# Antibody recognition of an archaeal THUMP domain-containing protein

Target, a THUMP domain-containing protein from Archaea: MIKVFYFKNRNELKNFLESLKNKFLKGEGEFIYRISGNKLLLFYNGEIEGGNIAYVINKIEEIPELLKDYEFKSFAVRSKRNNSMEDNRIVGKMIKEKMGKIVDLENPDIKVILDDIDGLTIFFIK

Starting antibody Fv, with heavy and light chains each numbered sequentially: VH: EVQLVESGGGLVKPGGSLRLSCAASGFTFSVVNMSWVRQTPEKRLEWVATIFDDGDDDYFPDSVQGRFTISRDNAKNSLYLQMNSLRAEDTAVYYCARPPGEYDGGYGFSWGQGTTVTVSS VL: DIVMTQTPLSLSVTPGQPASISCKSSQSLLSSYGYLFLNWYLQKPGQSPQLLIYLGSNRASGVPDRFSGSGSGTDFTLKISRVEAEDVGVYYCLQSWTHLYTFGGGTKVEIK

In silico complex, binder last:
């Protein structure tokens, strides 16, 4: 399982990591993580509350296949990467054309969000 | 019609603080990123902050990193810039702005009228 | 940071004559998908900047066809085929390649 977390400051991130370490001290699961600024990418087994389930990808062309099992009619793409305008156009076109979904910027069923965290490209949905 | 109205500018001494506000209307504020851009007395344009539509991410240039914070209240259609440890070089007209975006029909910054910040002894 | 170098600093143009403004970036603004992440703005006296050209060469809505943008990766040009009195102001290029936006230093255009 992979989750992404966005924190307002480093103290919140640090406190969250401390809470995870305490939870897993009893050997009830494993986790590793990557950090970029106030962003946390968490690789884990077990139950962890909060954050968004994330997908690590090598190419943006992987996104439609990874979304195929999700039930939605409308979407918006909201990249946090450099060149976000390019991501939004290209990923938006692929989801629209390959999956037959409708673009709705104001009230989408899902938002598809891209980010780069510590050298990894991820996406998640909200 | 997109409208962005800035307020909170004024005269402040070096090391002081100011909080700028921006009231937005004429578009769905909660689905666009928002920025602050300043224009120096020498007429140079400098981007100073961006905050993402949900408020989860923000970005700053090195010149203001650690001194400025950006925030938004999507329920009030409002954008804020908290400026601390102000320096003479922060003297500028500060514009509330919509940054370039794919789905809003605008490929460039859309600007307010600006509010003037003067940092002087 | 991407450095944007804009030349000349000022132009004094006889009405009806052409004008040309150059902008150079410290790195390529051409994406692997063919987009040029460069905009041109005009700030008329007493106004906020307004978009003229986006994505290298596209005219914004309502911009006269006497304005044209061109460029390759790092070198960009704004041309005004025939300068009119209403074209007076300061012109800026902008890179939007990253979220760390940077502007050119500006070119003031005046009528002789």
């Amino acid at each position: 399982m992979i989750k992404v977390f966005y924190f307002k400051n480093r103290n919140e991130l640090k406190n969250f990591l401390e809470s995870l370490k305490n939870k897993f001290l009893k050997g009830e699961g494993e986790f590793i993580y990557r950090i970029s600024g106030n962003k946390l990418l968490l690789f884990y087994n077990g139950e962890i509350e909060g954050g968004n389930i994330a997908y690590v990808i090598n190419k943006i062309e992987e996104i439609p296949e990874l979304l195929k099992d999700y039930e939605f009619k409308s979407f918006a793409v909201r990249s946090k990467r450099n060149n976000s305008m390019e991501d939004n156009r290209i990923v938006g076109k692929m989801i629209k054309e390959k999956m037959g979904k409708i673009v709705d910027l104001e009230n989408p069923d899902i938002k598809v969000i891209l980010d780069d965290i510590d050298g990894l490209t991820i996406f998640f949905i909200k | 019609e997109v409208q962005l109205v800035e307020s909170g500018g004024g005269l402040v001494k070096p090391g002081g603080s100011l909080r700028l506000s921006c009231a937005a209307s004429g578009f769905t504020f909660s689905v666009v990123n928002m920025s602050w851009v300043r224009q120096t007395p020498e007429k140079r344009l400098e981007w100073v902050a961006t905050i993402f539509d949900d408020g989860d991410d923000d970005y700053f240039p090195d010149s203001v990193q650690g001194r400025f914070t950006i925030s938004r209240d999507n329920a009030k259609n409002s954008l804020y810039l908290q400026m601390n440890s102000l320096r003479a070089e922060d003297t500028a007209v500060y514009y509330c702005a919509r940054p370039p975006g794919e789905y809003d029909g605008g490929y460039g910054f859309s600007w307010g009228q600006g509010t003037t910040v003067t940092v002087s002894s | 940071d991407i450095v944007m170098t804009q030349t000349p600093l000022s132009l004094s143009v006889t009405p009806g004559q052409p004008a040309s403004i150059s902008c150079k970036s410290s790195q390529s603004l051409l994406s692997s998908y063919g987009y040029l992440f460069l905009n041109w703005y005009l700030q008329k006296p007493g106004q906020s900047p307004q978009l003229l050209i986006y994505l290298g060469s596209n005219r914004a809505s309502g911009v006269p066809d006497r304005f044209s943008g061109s460029g390759s990766g790092t070198d960009f040009t704004l041309k005004i085929s025939r300068v009119e009195a209403e074209d007076v102001g300061v012109y800026y290029c902008l890179q939007s390649w990253t979220h760390l936006y940077t502007f050119g230093g500006g070119t003031k255009v005046e009528i002789k």

All structures and outcomes described here were computed, and no binding was measured.

Round 1. Heavy Val32Lys + light His99Asn was predicted to be beneficial and became the current lead. Heavy Val32 had only grazed target Arg78. The lysine formed a salt bridge with target Glu106 and a hydrogen bond to the backbone of Leu105, despite lying near the like charge of Arg78. Light His99 had sat loosely against the target's Lys80–Asn82 loop, whereas asparagine hydrogen-bonded to Ser84 and the backbones of Arg81 and Asn82. Both sites gained polar partners, so neither edit could be credited alone.

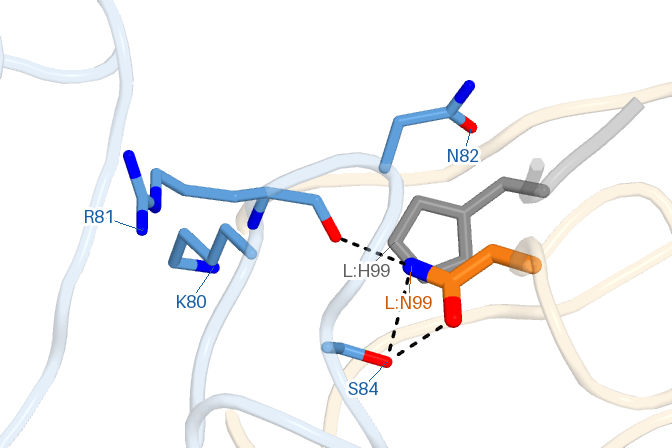
Light His99Asn beside target Lys80, Arg81, Asn82 and Ser84, with the old side chain in gray, the new one in orange and target residues in blue. Here and below, any dashes link polar atoms that lie close in one sampled model; the discussion ignores those that don't recur across predictions.

Round 2. Light Phe37Tyr was predicted to stabilize the complex and was carried forward. The phenylalanine in CDR-L1 had rested on the target's helical residues Met85 and Glu86. Tyrosine preserved this packing and added a hydrogen bond to Glu86. The gain probably came from placing a hydroxyl within reach of a carboxylate while leaving the ring intact.

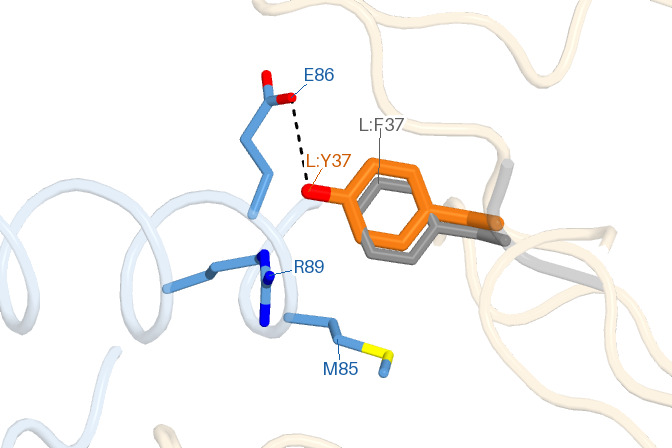
Light Phe37Tyr with target Met85, Glu86 and Arg89.

Round 3. Light Tyr37Ile was predicted to be strongly deleterious, and tyrosine was retained. The variant could not be placed reliably on the target, so its contacts could not be read. Isoleucine is shorter, branched and has no hydroxyl, and it presumably could not replace the ring's packing on target Met85 and Glu86 or its hydrogen bond.

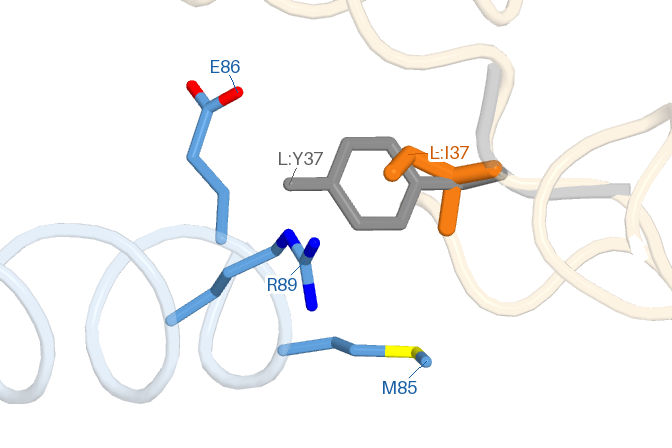
Light Tyr37Ile, overlaid on the earlier design's pose, with target Met85, Glu86 and Arg89.

Round 4. Heavy Asp56Tyr was predicted to stabilize the complex greatly and joined the current lead. The aspartate in CDR-H2 had touched target Tyr6 and formed a salt bridge with Lys126. Tyrosine gave up that bridge and lay across target Tyr6, Phe7 and Lys8. Heavy Asp54 also lost its bridge to Lys126, while heavy Thr28, Glu102 and Tyr103 gained packing. Covering a partly aromatic patch was apparently worth more than the ion pairs, which often contribute little when exposed to water.

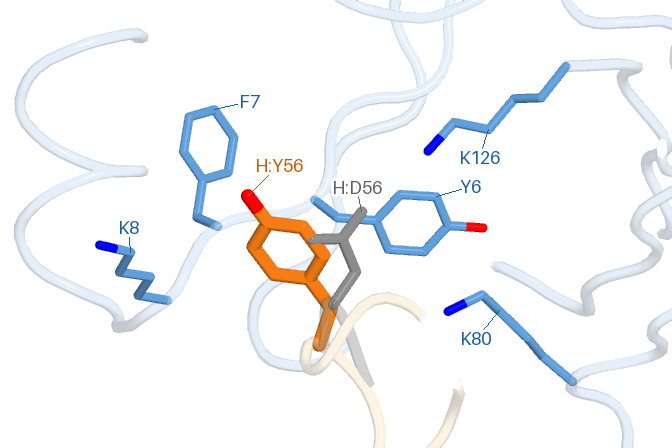
Heavy Asp56Tyr with target Tyr6, Phe7, Lys8, Lys80 and Lys126.

Round 5. Light Trp97Ser was predicted to be neutral and was not adopted. The tryptophan in CDR-L3 had only brushed target Asn82, Asn83 and Glu86, and serine remained in similarly faint contact with the asparagines. For all its size, the indole seemed to have contributed little to the interface.

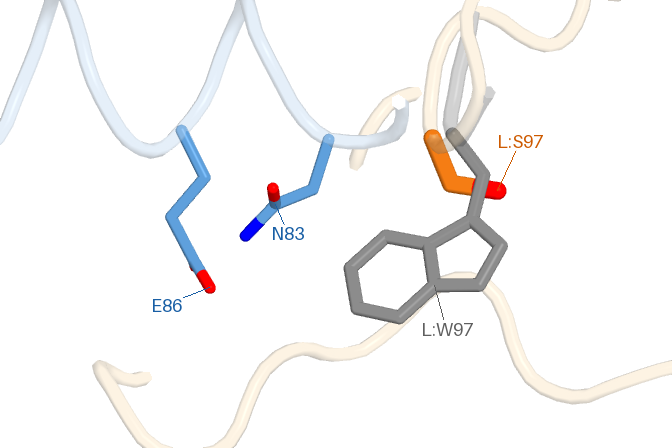
Light Trp97Ser with target Asn83 and Glu86.

Round 6. Heavy Val31Gln + heavy Asp53Tyr was predicted to destabilize the complex, leaving the current lead unchanged. Glutamine kept the backbone hydrogen bond to target Arg78 but lost the valine's packing on Glu106. Heavy Tyr53 lay against target Arg78 at the cost of the aspartate's salt bridge with Lys111. Several CDR-H3 contacts also disappeared. Either edit, or both, could have caused the decline.

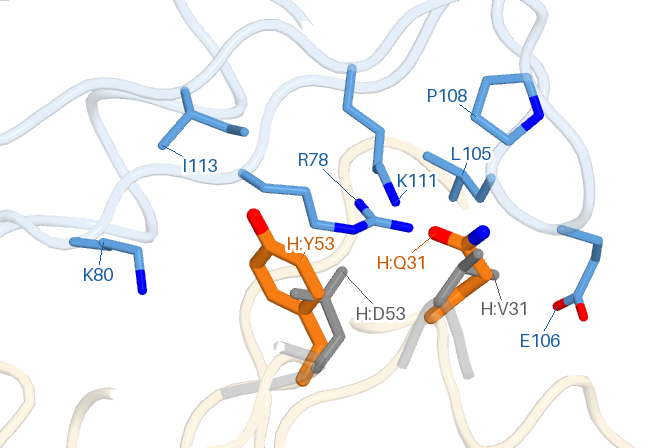
Heavy Val31Gln + heavy Asp53Tyr with target Arg78, Lys80, Leu105, Glu106, Pro108, Lys111 and Ile113.

Round 7. Light Tyr37Arg was predicted to be severely deleterious and was discarded. Arginine still packed on target Met85 and Glu86 and replaced the hydrogen bond to Glu86 with a salt bridge, so the local contacts did not explain the penalty. Farther away, heavy Lys32 lost its bond to target Leu105, and heavy Glu102 and Asp104 lost packing. Taken with the phenylalanine and isoleucine variants, this suggested that a rigid aromatic ring here helped seat the whole antibody.

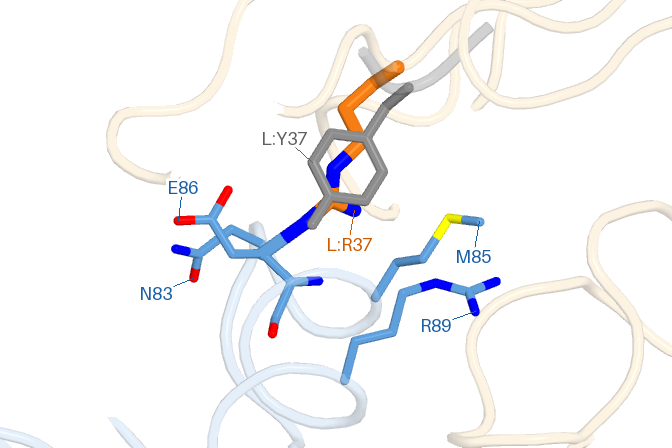
Light Tyr37Arg with target Asn83, Met85, Glu86 and Arg89.

Round 8. A large destabilization was predicted for heavy Asp57Phe, and the aspartate stayed. It had formed salt bridges with target Lys39 and Lys80, although the acidic Asp115 was close by. Phenylalanine packed on both lysines and on target Tyr6 but could not balance their charge, and neighboring heavy Tyr56 lost its own contact with Tyr6. Unlike heavy position 56, this site appeared to need its acid, perhaps because the carboxylate was shared between lysines.

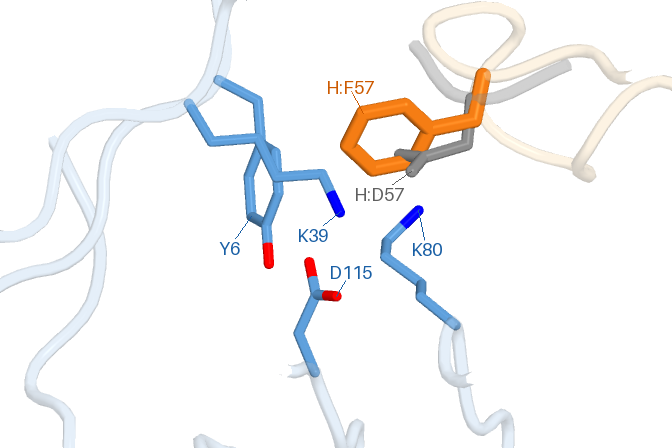
Heavy Asp57Phe with target Tyr6, Lys39, Lys80 and Asp115.

Round 9. Heavy Thr28Asn was predicted to leave stability essentially unchanged, and the current lead kept threonine. That CDR-H1 residue had packed on target Glu106 and hydrogen-bonded to its side chain and backbone. Asparagine preserved most of this, exchanging a hydrogen bond to Glu106 for one to target Asn107. The two small polar side chains seemed to serve about equally well.

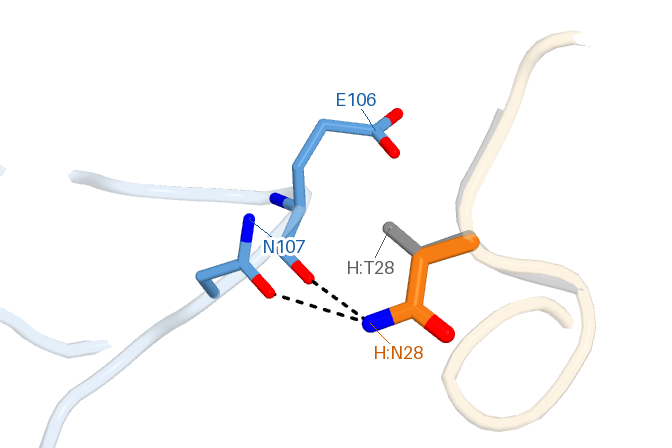
Heavy Thr28Asn with target Glu106 and Asn107.

Round 10. Heavy Asp53Glu + heavy Tyr103Val was predicted to be deleterious and was not carried forward. Glutamate kept the salt bridge to target Lys111 and added one to Arg78. The tyrosine in CDR-H3 had spread over target Asn88, Arg89, Gly92, Lys93, Lys96 and Val103, whereas valine packed only on Leu105. CDR-H1 lost contacts as well. Removal of the ring was the likelier cause, although the paired edits left this unproven.

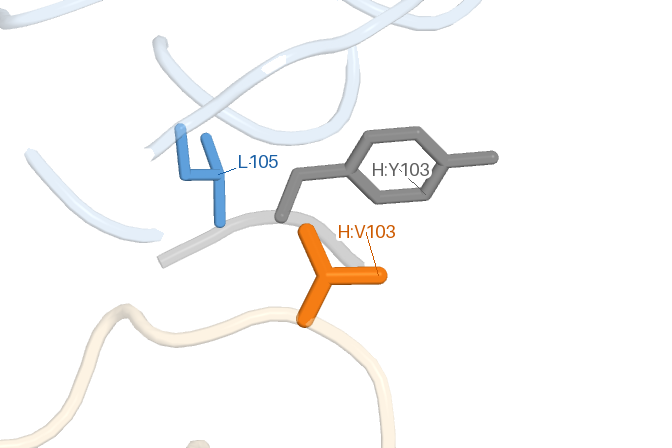
Heavy Tyr103Val near target Leu105, with the old binder overlaid on the new pose.

Round 11. Heavy Lys32Leu was predicted to destabilize the complex, so lysine remained. Leucine found no lasting partner, forfeiting the salt bridge with target Glu106 and the hydrogen bond to the Leu105 backbone. Relief from the like charge of target Arg78 evidently did not compensate. This single edit supported a contribution from the lysine of round 1, whose long chain could deliver a charged donor that neither leucine nor valine offered.

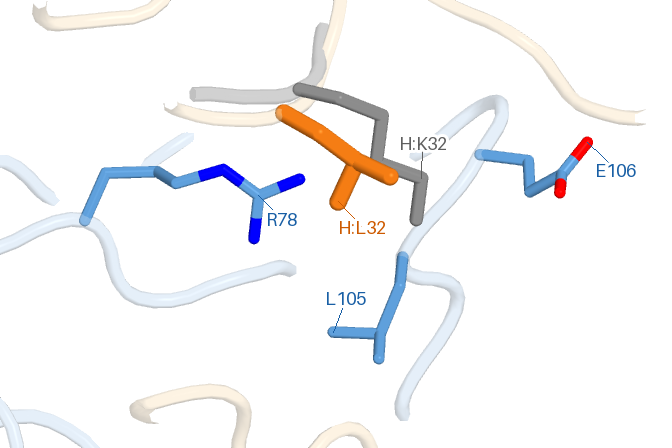
Heavy Lys32Leu with target Arg78, Leu105 and Glu106.

Round 12. The predicted effect of heavy Phe52Leu was neutral, and the current lead stood. Phenylalanine had packed on target Ser79 and Lys80, while leucine kept only the Lys80 contact. A nonpolar side chain against that lysine seemed sufficient, with no evident need for a ring.

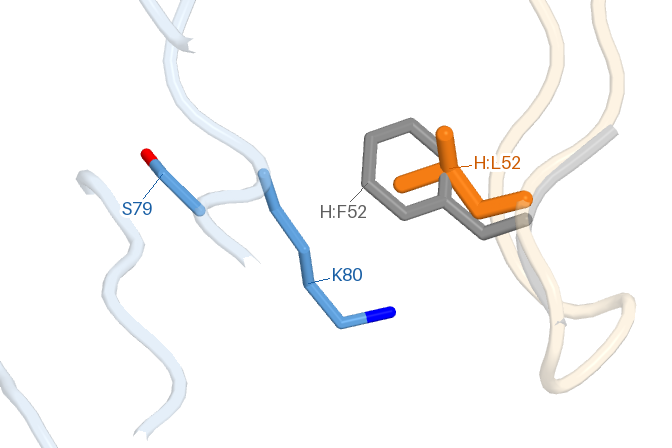
Heavy Phe52Leu with target Ser79 and Lys80.

Round 13. Heavy Tyr103Gly + light Leu55Ile was predicted to be deleterious and was set aside. Light Ile55 packed on target Arg89 just as leucine had. Glycine, however, gave up the tyrosine's broad contact with the target helix and Val103 and merely skimmed Leu105. Heavy Thr28, Lys32 and Glu102 also lost contacts. The resemblance to round 10 again implicated the missing ring, though neither round isolated it.

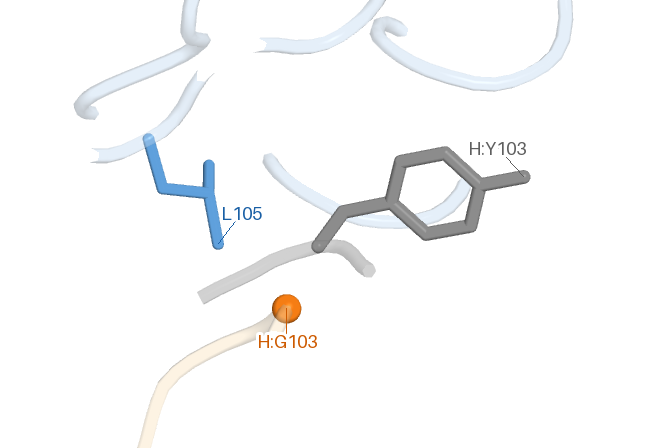
Heavy Tyr103Gly near target Leu105, with the old binder overlaid on the new pose.

Round 14. Destabilization was predicted for heavy Tyr59Lys, which was not kept. Tyrosine had hydrogen-bonded to the backbone of target Lys80, but lysine made only glancing contact with Lys80 and Asn82. Nearby heavy Phe52 and Asp57 lost packing too. A flexible cation was probably a poor substitute for a firmly positioned hydroxyl beside this already basic loop.

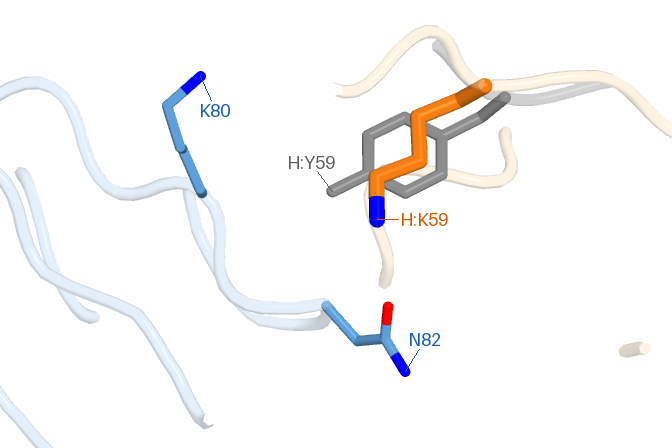
Heavy Tyr59Lys with target Lys80 and Asn82.

Round 15. Heavy Val31Lys was predicted to be deleterious, and valine was retained. The backbone hydrogen bond to target Arg78 survived, but packing on Glu106 was lost both here and at heavy Thr28. The lysine formed no salt bridge with that glutamate. Glutamine had lost the valine's packing in the same way in round 6, suggesting that a compact nonpolar side chain fitted better than a long polar one.

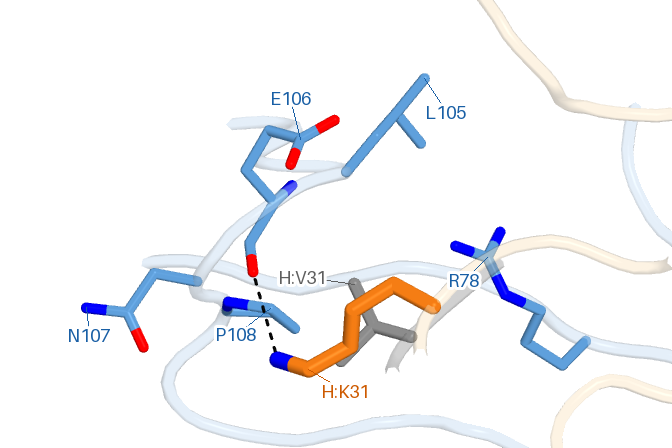
Heavy Val31Lys with target Arg78, Leu105, Glu106, Asn107 and Pro108.

Round 16. Light Tyr33Thr was predicted to be neutral and did not displace the current lead. Tyrosine had hydrogen-bonded to target Glu61 and packed on Glu86 and Ile90. Threonine instead hydrogen-bonded to target Arg89, while light Tyr35 and Leu55 lost some packing. The new bond may have offset these losses, but the contacts did not fully explain the tolerance.

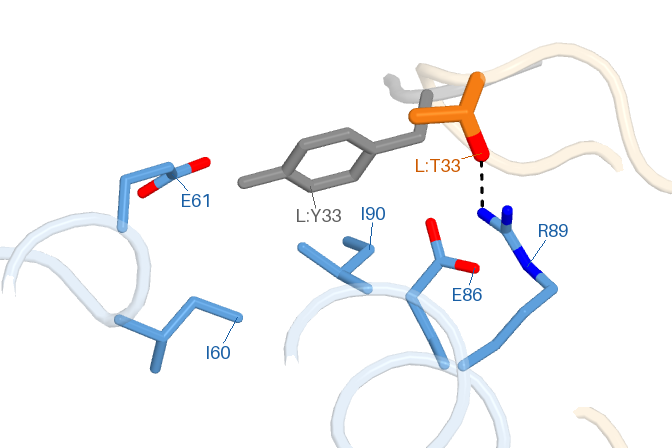
Light Tyr33Thr with target Ile60, Glu61, Glu86, Arg89 and Ile90.

The best design overall was the lead established in round 4, carrying heavy Val32Lys + heavy Asp56Tyr + light Phe37Tyr + light His99Asn. Its interface was modelled with confidence, and it was predicted to form a far more stable complex than the starting antibody.

Final design: VH: EVQLVESGGGLVKPGGSLRLSCAASGFTFSVKNMSWVRQTPEKRLEWVATIFDDGYDDYFPDSVQGRFTISRDNAKNSLYLQMNSLRAEDTAVYYCARPPGEYDGGYGFSWGQGTTVTVSS VL: DIVMTQTPLSLSVTPGQPASISCKSSQSLLSSYGYLYLNWYLQKPGQSPQLLIYLGSNRASGVPDRFSGSGSGTDFTLKISRVEAEDVGVYYCLQSWTNLYTFGGGTKVEIK

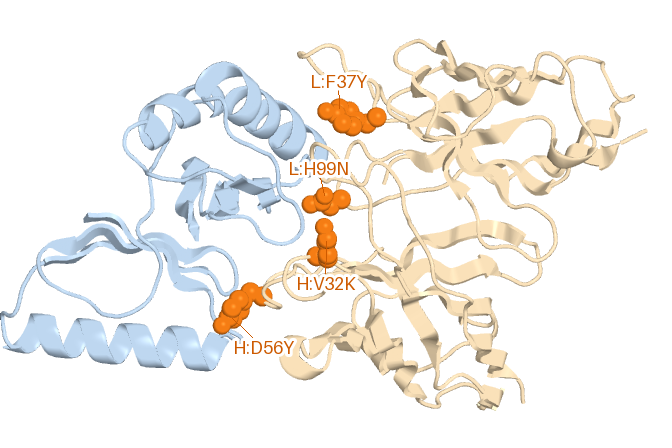
The whole final complex, with the target in pale blue, the binder in pale orange and side chains that differ from the start as orange spheres.

Against this target, the predictions favored aromatic rings on particular patches: tyrosine at heavy 56 over target Tyr6–Lys8, tyrosine at light 37 against Met85 and Glu86, and probably tyrosine at heavy 103 along the helix from Asn88 to Lys96. They favored charges with specific partners, namely aspartate at heavy 57 for target Lys39 and Lys80, and lysine at heavy 32 for Glu106 and the Leu105 backbone. Valine suited heavy 31, and tyrosine at heavy 59 supplied a hydrogen bond to the target's Lys80 backbone. Asparagine at light 99 and an acid at heavy 53 made well-matched polar contacts, although neither was tested alone. Heavy 28 and 52 accepted conservative replacements, and light 33 and 97 accepted much smaller side chains.

The predictions argued against removing the ring at light 37, even in exchange for a salt bridge, against hydrophobic replacement of heavy Asp57 or Lys32, and against lysine at heavy 31 or 59. Shrinking heavy Tyr103 was also disfavored in both combinations tried.